Target, a RidA family protein from Acidobacteriota: MPPFDGQLERQGAQQRAPWTPGKARVGGPMRSGSLVFVGGIGGWYPDRRPEGPGDARRQLGDALETMKAGLERAGTSMANVLQVQVSLVEPEKNWPAVDEVFRQAFPEPRPTLSCFGTSGFRRGDGQLLQVDCIAAVE

Starting design, an 82-residue minibinder: MRRLVKILEAEGATIEITRNDDGEVTVTFRFGDFFMVVTFYVDDGDDDEDIIRQARIQLLFHVSRQPDYPRYVVRELKRLLR

The binder's fourth strand pairs with a target strand, making backbone hydrogen bonds to Leu113, Cys115 and Gly117. Flanking this pairing are the target's Phe116, a helical patch at Pro91, Glu92 and Trp95, and charged residues including Arg103, Glu108 and Arg110.

All structures and binding outcomes here come from computation rather than measurement. Each variant mutates the best binder so far, called the reference, and is compared with it.

How does F35W change predicted binding to the target?

Result: It boosts binding. On the pairing strand, Phe35 rests against target Pro91, Glu92 and Trp95 and hydrogen-bonds through its backbone to Gly117. Tryptophan keeps all this and also reaches target Cys115 and Phe116, so its larger ring probably fills the site better. This variant becomes the reference.

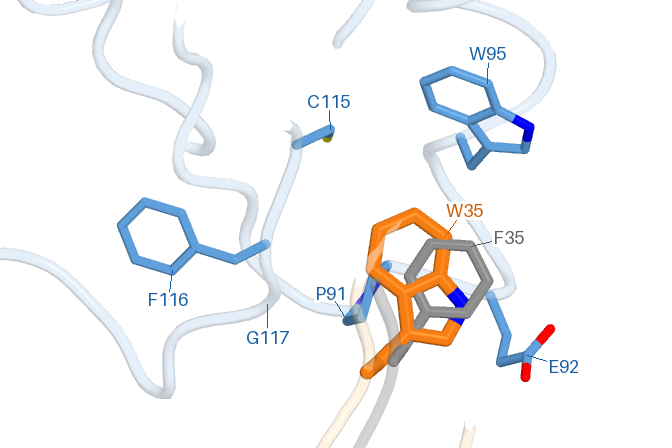
F35W beside target Pro91, Glu92, Trp95, Cys115 and Phe116, with the old side chain gray, the new one orange and target residues blue. The close-ups each come from a single predicted structure, whose polar contacts are dashed; some don't hold up in repeat predictions, and the text doesn't count them.

Does the M1G + Y41R + Y69V variant lose predicted affinity?

Result: No, it gains affinity. Among these loop positions, Arg41 gives up tyrosine's packing on target Pro109 and hydrogen bond to the Arg110 backbone, and only grazes Glu108. Val69 now brushes target Phe116, while position 1 stays out of contact. Elsewhere, binder Phe34 settles onto target Phe116 and binder Thr39 onto target Trp95. No single mutation can take the credit, and all three carry forward.

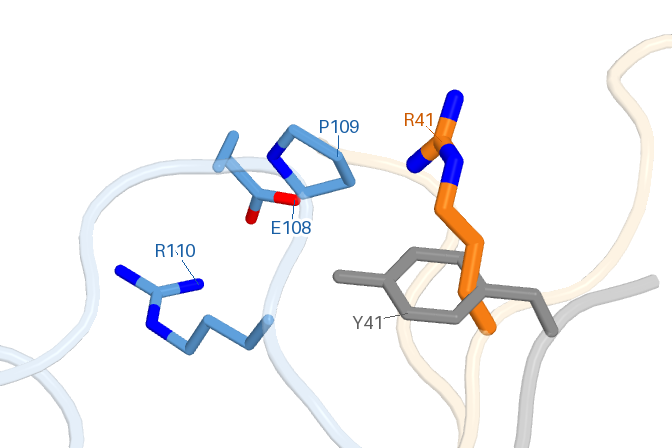
Y41R near target Glu108, Pro109 and Arg110.

Any predicted binding penalty from D33K?

Result: Yes, a penalty. Neither aspartate nor lysine makes steady contact with the target from this loop, so the contacts do not explain the loss. Asp33 stays.

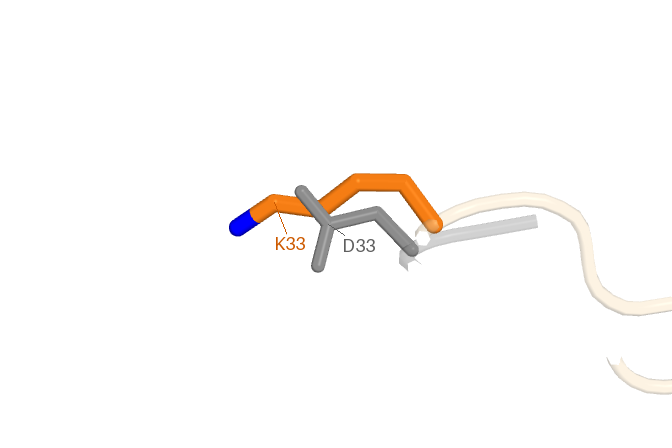
D33K, with no target residue close enough to draw.

Is V37A expected to cost us anything in binding?

Result: No cost; binding roughly holds. Like valine, alanine touches target Trp95 and keeps the backbone hydrogen bond to Cys115, so a methyl group seems sufficient at this strand position. Binder Thr39 leaves target Trp95, while binder Val38 meets target Ser114. The reference is unchanged.

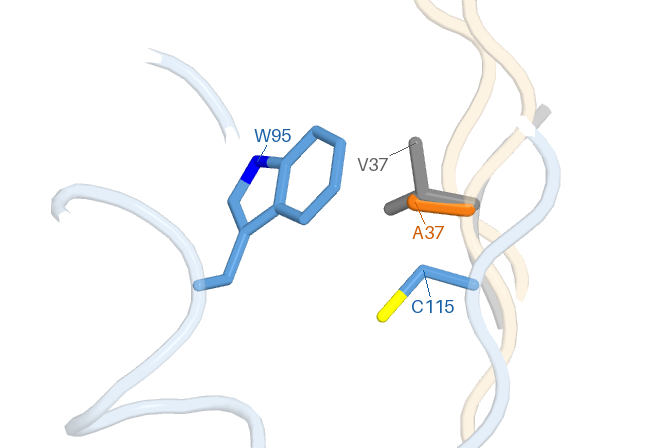
V37A beside target Trp95 and Cys115.

Is modelled complex formation favoured or disfavoured by F34L?

Result: Disfavoured. Phe34, on the pairing strand, lies against target Phe116, whereas leucine makes no lasting contact. Although hydrophobic, the shorter, branched side chain may be unable to reach the ring. Phe34 stays.

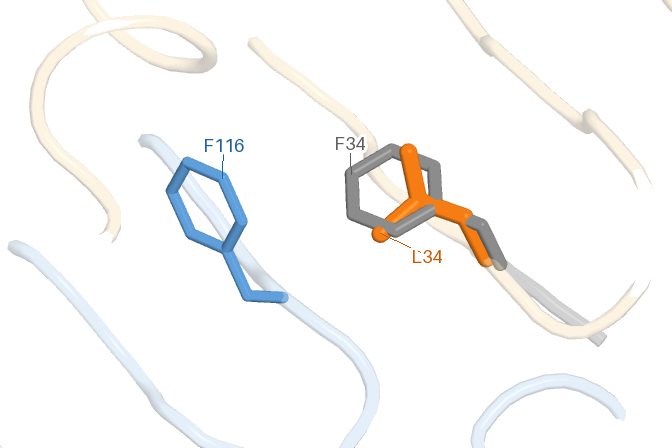
F34L near target Phe116.

What does M36R do to predicted binding?

Result: It erodes binding severely. Met36 packs against target Phe116 from the pairing strand, and with arginine the binder cannot be placed reliably at all. Burying a charge in this nonpolar contact is a likely cause. The mutation is dropped.

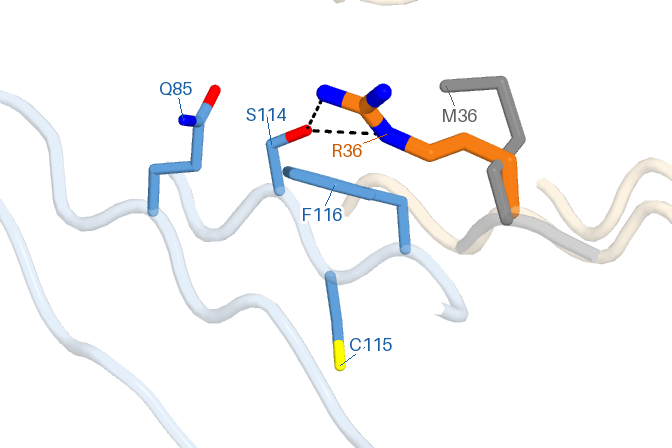
M36R with target Gln85, Ser114, Cys115 and Phe116.

Does the E24S + F34M variant lose predicted affinity?

Result: No, affinity is about preserved. On the third strand, Ser24 gives up glutamate's salt bridging at the target's Arg103 and Arg110 patch and merely skims Arg103. Met34 keeps the contact with target Phe116 that leucine lost, suggesting that reach matters more than aromaticity, though the two mutations could offset each other. Neither is kept.

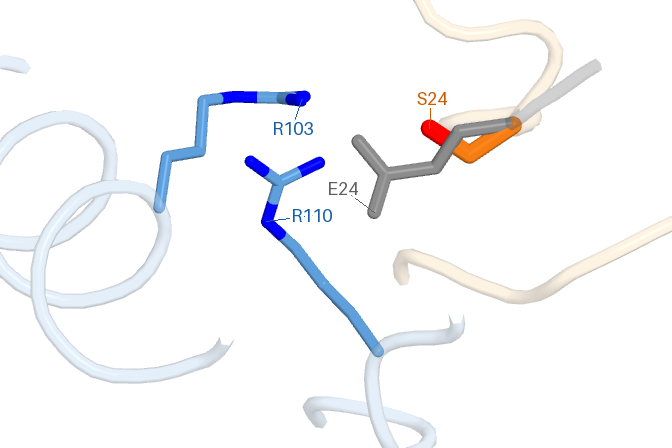
E24S near target Arg103 and Arg110.

Any predicted binding penalty from Q66N?

Result: None; it's a bonus. Both amides pack against target Phe116 from a binder loop, but with the shorter asparagine, binder Val69 also rests fully on that ring. Snugger packing may outweigh a new approach between the like charges of binder Glu24 and target Asp99. This variant becomes the reference.

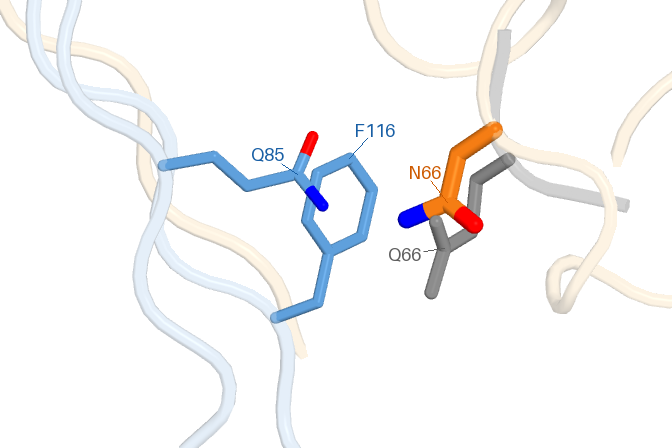
Q66N beside target Gln85 and Phe116.

Is E24A + M36E expected to cost us anything in binding?

Result: Yes, a great deal of binding is lost. The mutations remove an acid near target Asp99 and replace the methionine on target Phe116, and no dependable bound arrangement emerges. Their effects are not separated, but the parallel with M36R suggests that position 36 resists either charge. Both are dropped.

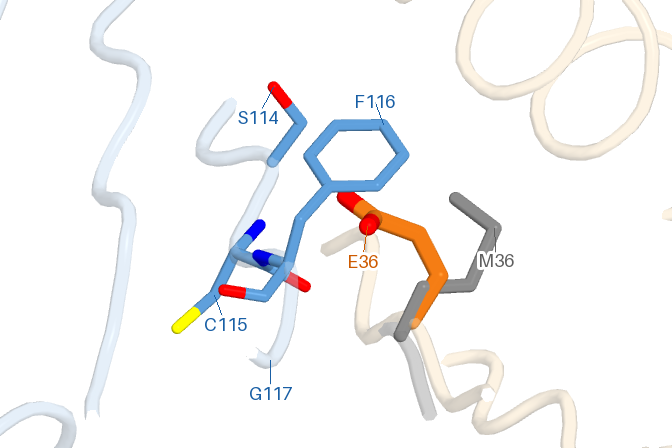
M36E, laid onto the earlier design's pose, with target Ser114, Cys115, Phe116 and Gly117.

Is modelled complex formation favoured or disfavoured by R65F?

Result: Strongly disfavoured. From the binder's helix, Arg65 only lightly touches target Gln83, Gln85 and Ile134, and phenylalanine holds no steady contact. A rigid, nonpolar ring may suit those glutamines poorly, but such faint contacts hardly explain so large a drop. Arg65 stays.

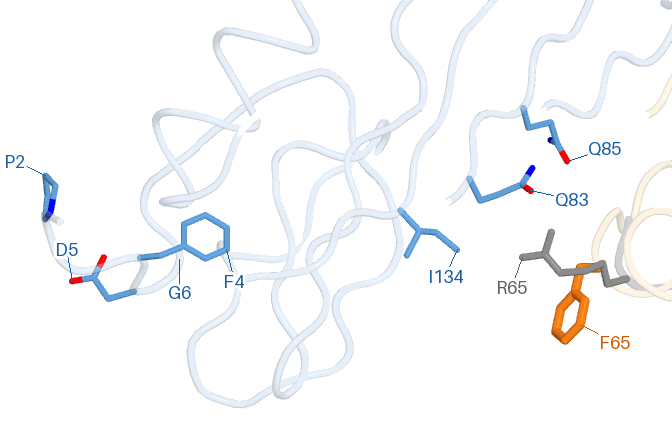
R65F with target residues including Phe4, Gln83, Gln85 and Ile134.

How does R2Q change predicted binding?

Result: It leaves binding about as is. In the reference, Arg2, near the binder's N-terminus, forms a salt bridge with target Asp99 but also sits near the positive Arg103. Glutamine has neither interaction, so the lost attraction and repulsion may cancel. Arg2 is retained.

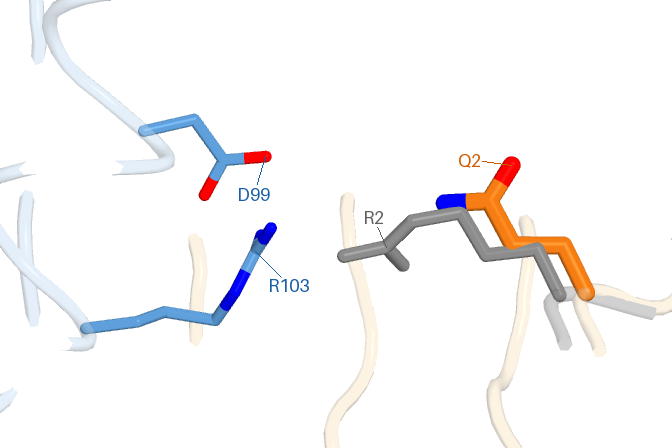
R2Q near target Asp99 and Arg103.

Does the N20S variant lose predicted affinity?

Result: No, affinity is essentially preserved. On the second strand, neither Asn20 nor serine steadily engages the target, so exchanging these small polar residues probably matters little. The reference stands.

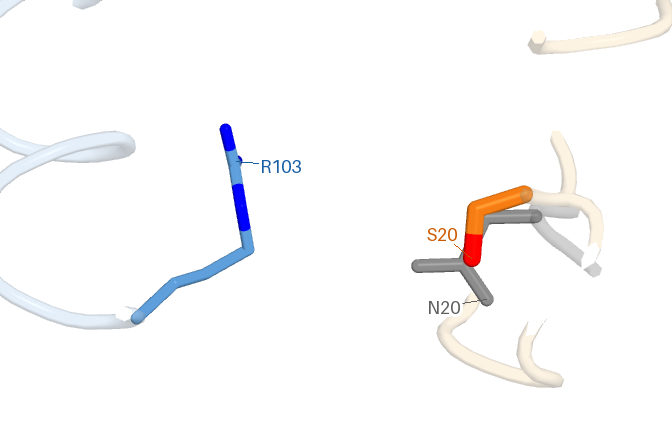
N20S near target Arg103.

Any predicted binding penalty from R41N?

Result: None to speak of, and no bonus either. In the current reference, Arg41 packs on target Glu108 and forms a salt bridge with it. Asparagine instead lies against target Pro109 and hydrogen-bonds to the Arg110 backbone, as the original tyrosine did. The two ways of holding this target loop appear comparable, and Arg41 stays.

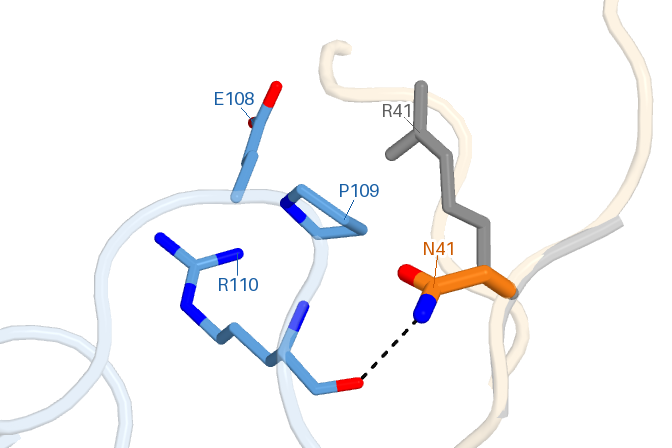
R41N beside target Glu108, Pro109 and Arg110.

Is A10K + V37A expected to cost us anything in binding?

Result: No, it gains binding. Position 10, on the first strand, has no steady target contact before or after, and Ala37 preserves valine's contacts with target Trp95 and Cys115. Binder Glu24 no longer sits near target Asp99, but binder Trp35 loses a hydrogen bond to target Glu92. V37A alone was neutral on an earlier reference, which hints at Lys10 or the combination, though the contacts give no clear reason. Both mutations enter the reference.

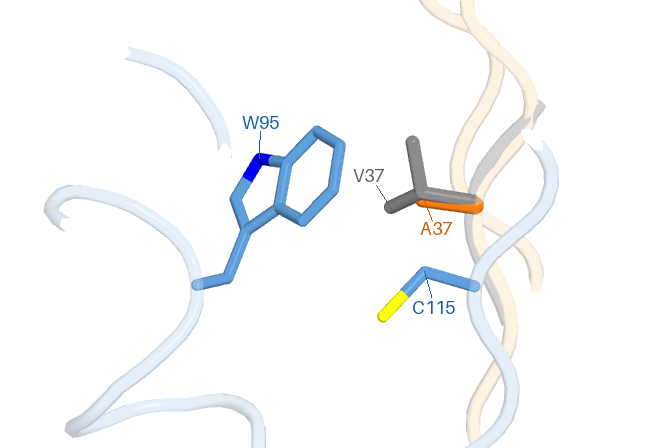
V37A, from the A10K + V37A variant, beside target Trp95 and Cys115.

Is modelled complex formation favoured or disfavoured by N20Q + Q54L + V63L?

Result: Disfavoured. Gln20 packs against target Arg103, which asparagine only skims in this reference. On the helix, position 54 stays clear of the target, and Leu63 brushes target Phe116 much as valine does. The contacts neither explain the loss nor single out a mutation, and none is kept.

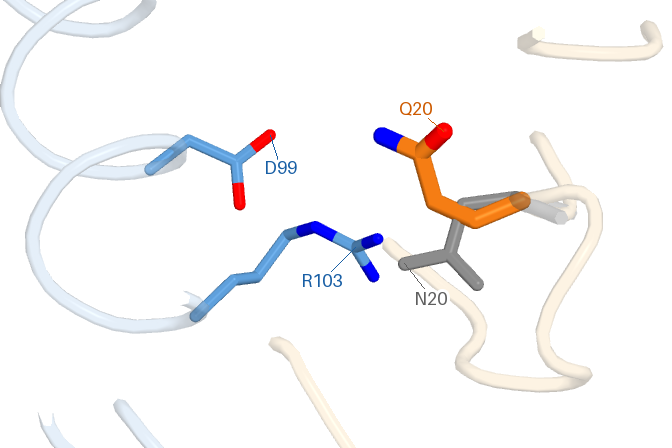
N20Q near target Asp99 and Arg103.

What does T39H + H62S + V63M do to predicted binding?

Result: It erodes binding sharply. On the pairing strand, His39 keeps the backbone bond to target Leu113, adds a hydrogen bond to Asp99, and presses on Phe102, Arg103 and Leu113. On the helix, Ser62 trades histidine's packing on target Gln83 and Ser114 for a hydrogen bond to Ser114, while Met63 still just grazes target Phe116. Crowding at 39 or a gap at 62 could be responsible; added contacts need not mean a better fit. All three are dropped.

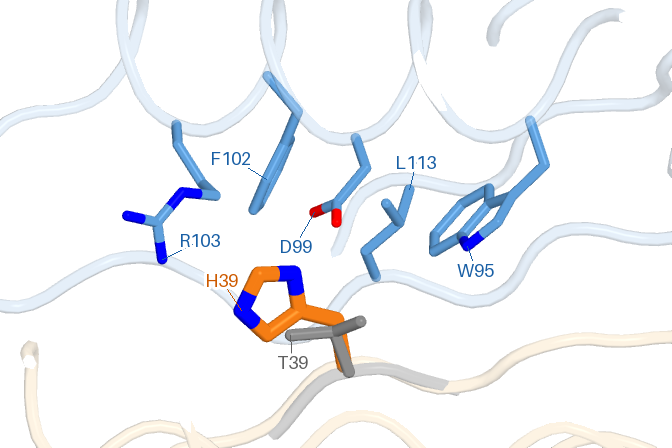
T39H among target Trp95, Asp99, Phe102, Arg103 and Leu113.

The best design overall carries M1G + A10K + F35W + V37A + Y41R + Q66N + Y69V. It is predicted to bind far better than the start, with a confidently modelled interface.

Final design: GRRLVKILEKEGATIEITRNDDGEVTVTFRFGDFWMAVTFRVDDGDDDEDIIRQARIQLLFHVSRNPDVPRYVVRELKRLLR

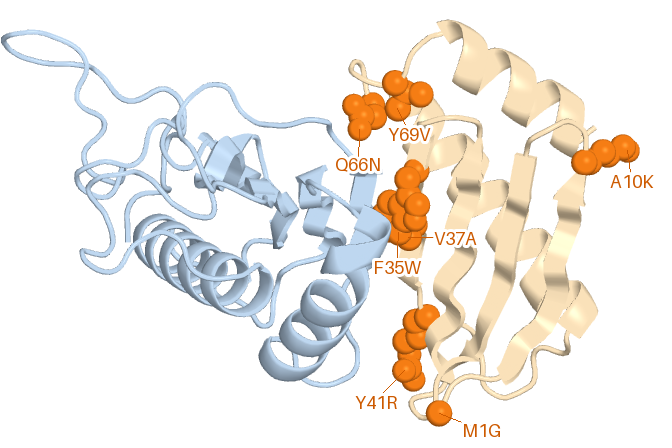
The whole final complex, with the target pale blue, the binder pale orange and side chains that differ from the start as orange spheres.

The predictions favour a binder whose positions 35, 37 and 39 pair through the backbone with target Gly117, Cys115 and Leu113. Position 35 does best with tryptophan against the target's Pro91, Glu92 and Trp95 patch, while alanine or valine suffices at 37. Target Phe116 favours close, uncharged company from the binder: phenylalanine or perhaps methionine at 34, methionine at 36, asparagine at 66 and, in the final model, valine at 69.

The edges appear more tolerant. Binder position 41 accepts arginine or asparagine, and the salt bridges from binder Arg2 and Glu24 seem dispensable. The predictions argue against charge at 36, leucine at 34, lysine at 33 and phenylalanine at 65, and for keeping binder Thr39 and His62, although these last two were never changed alone.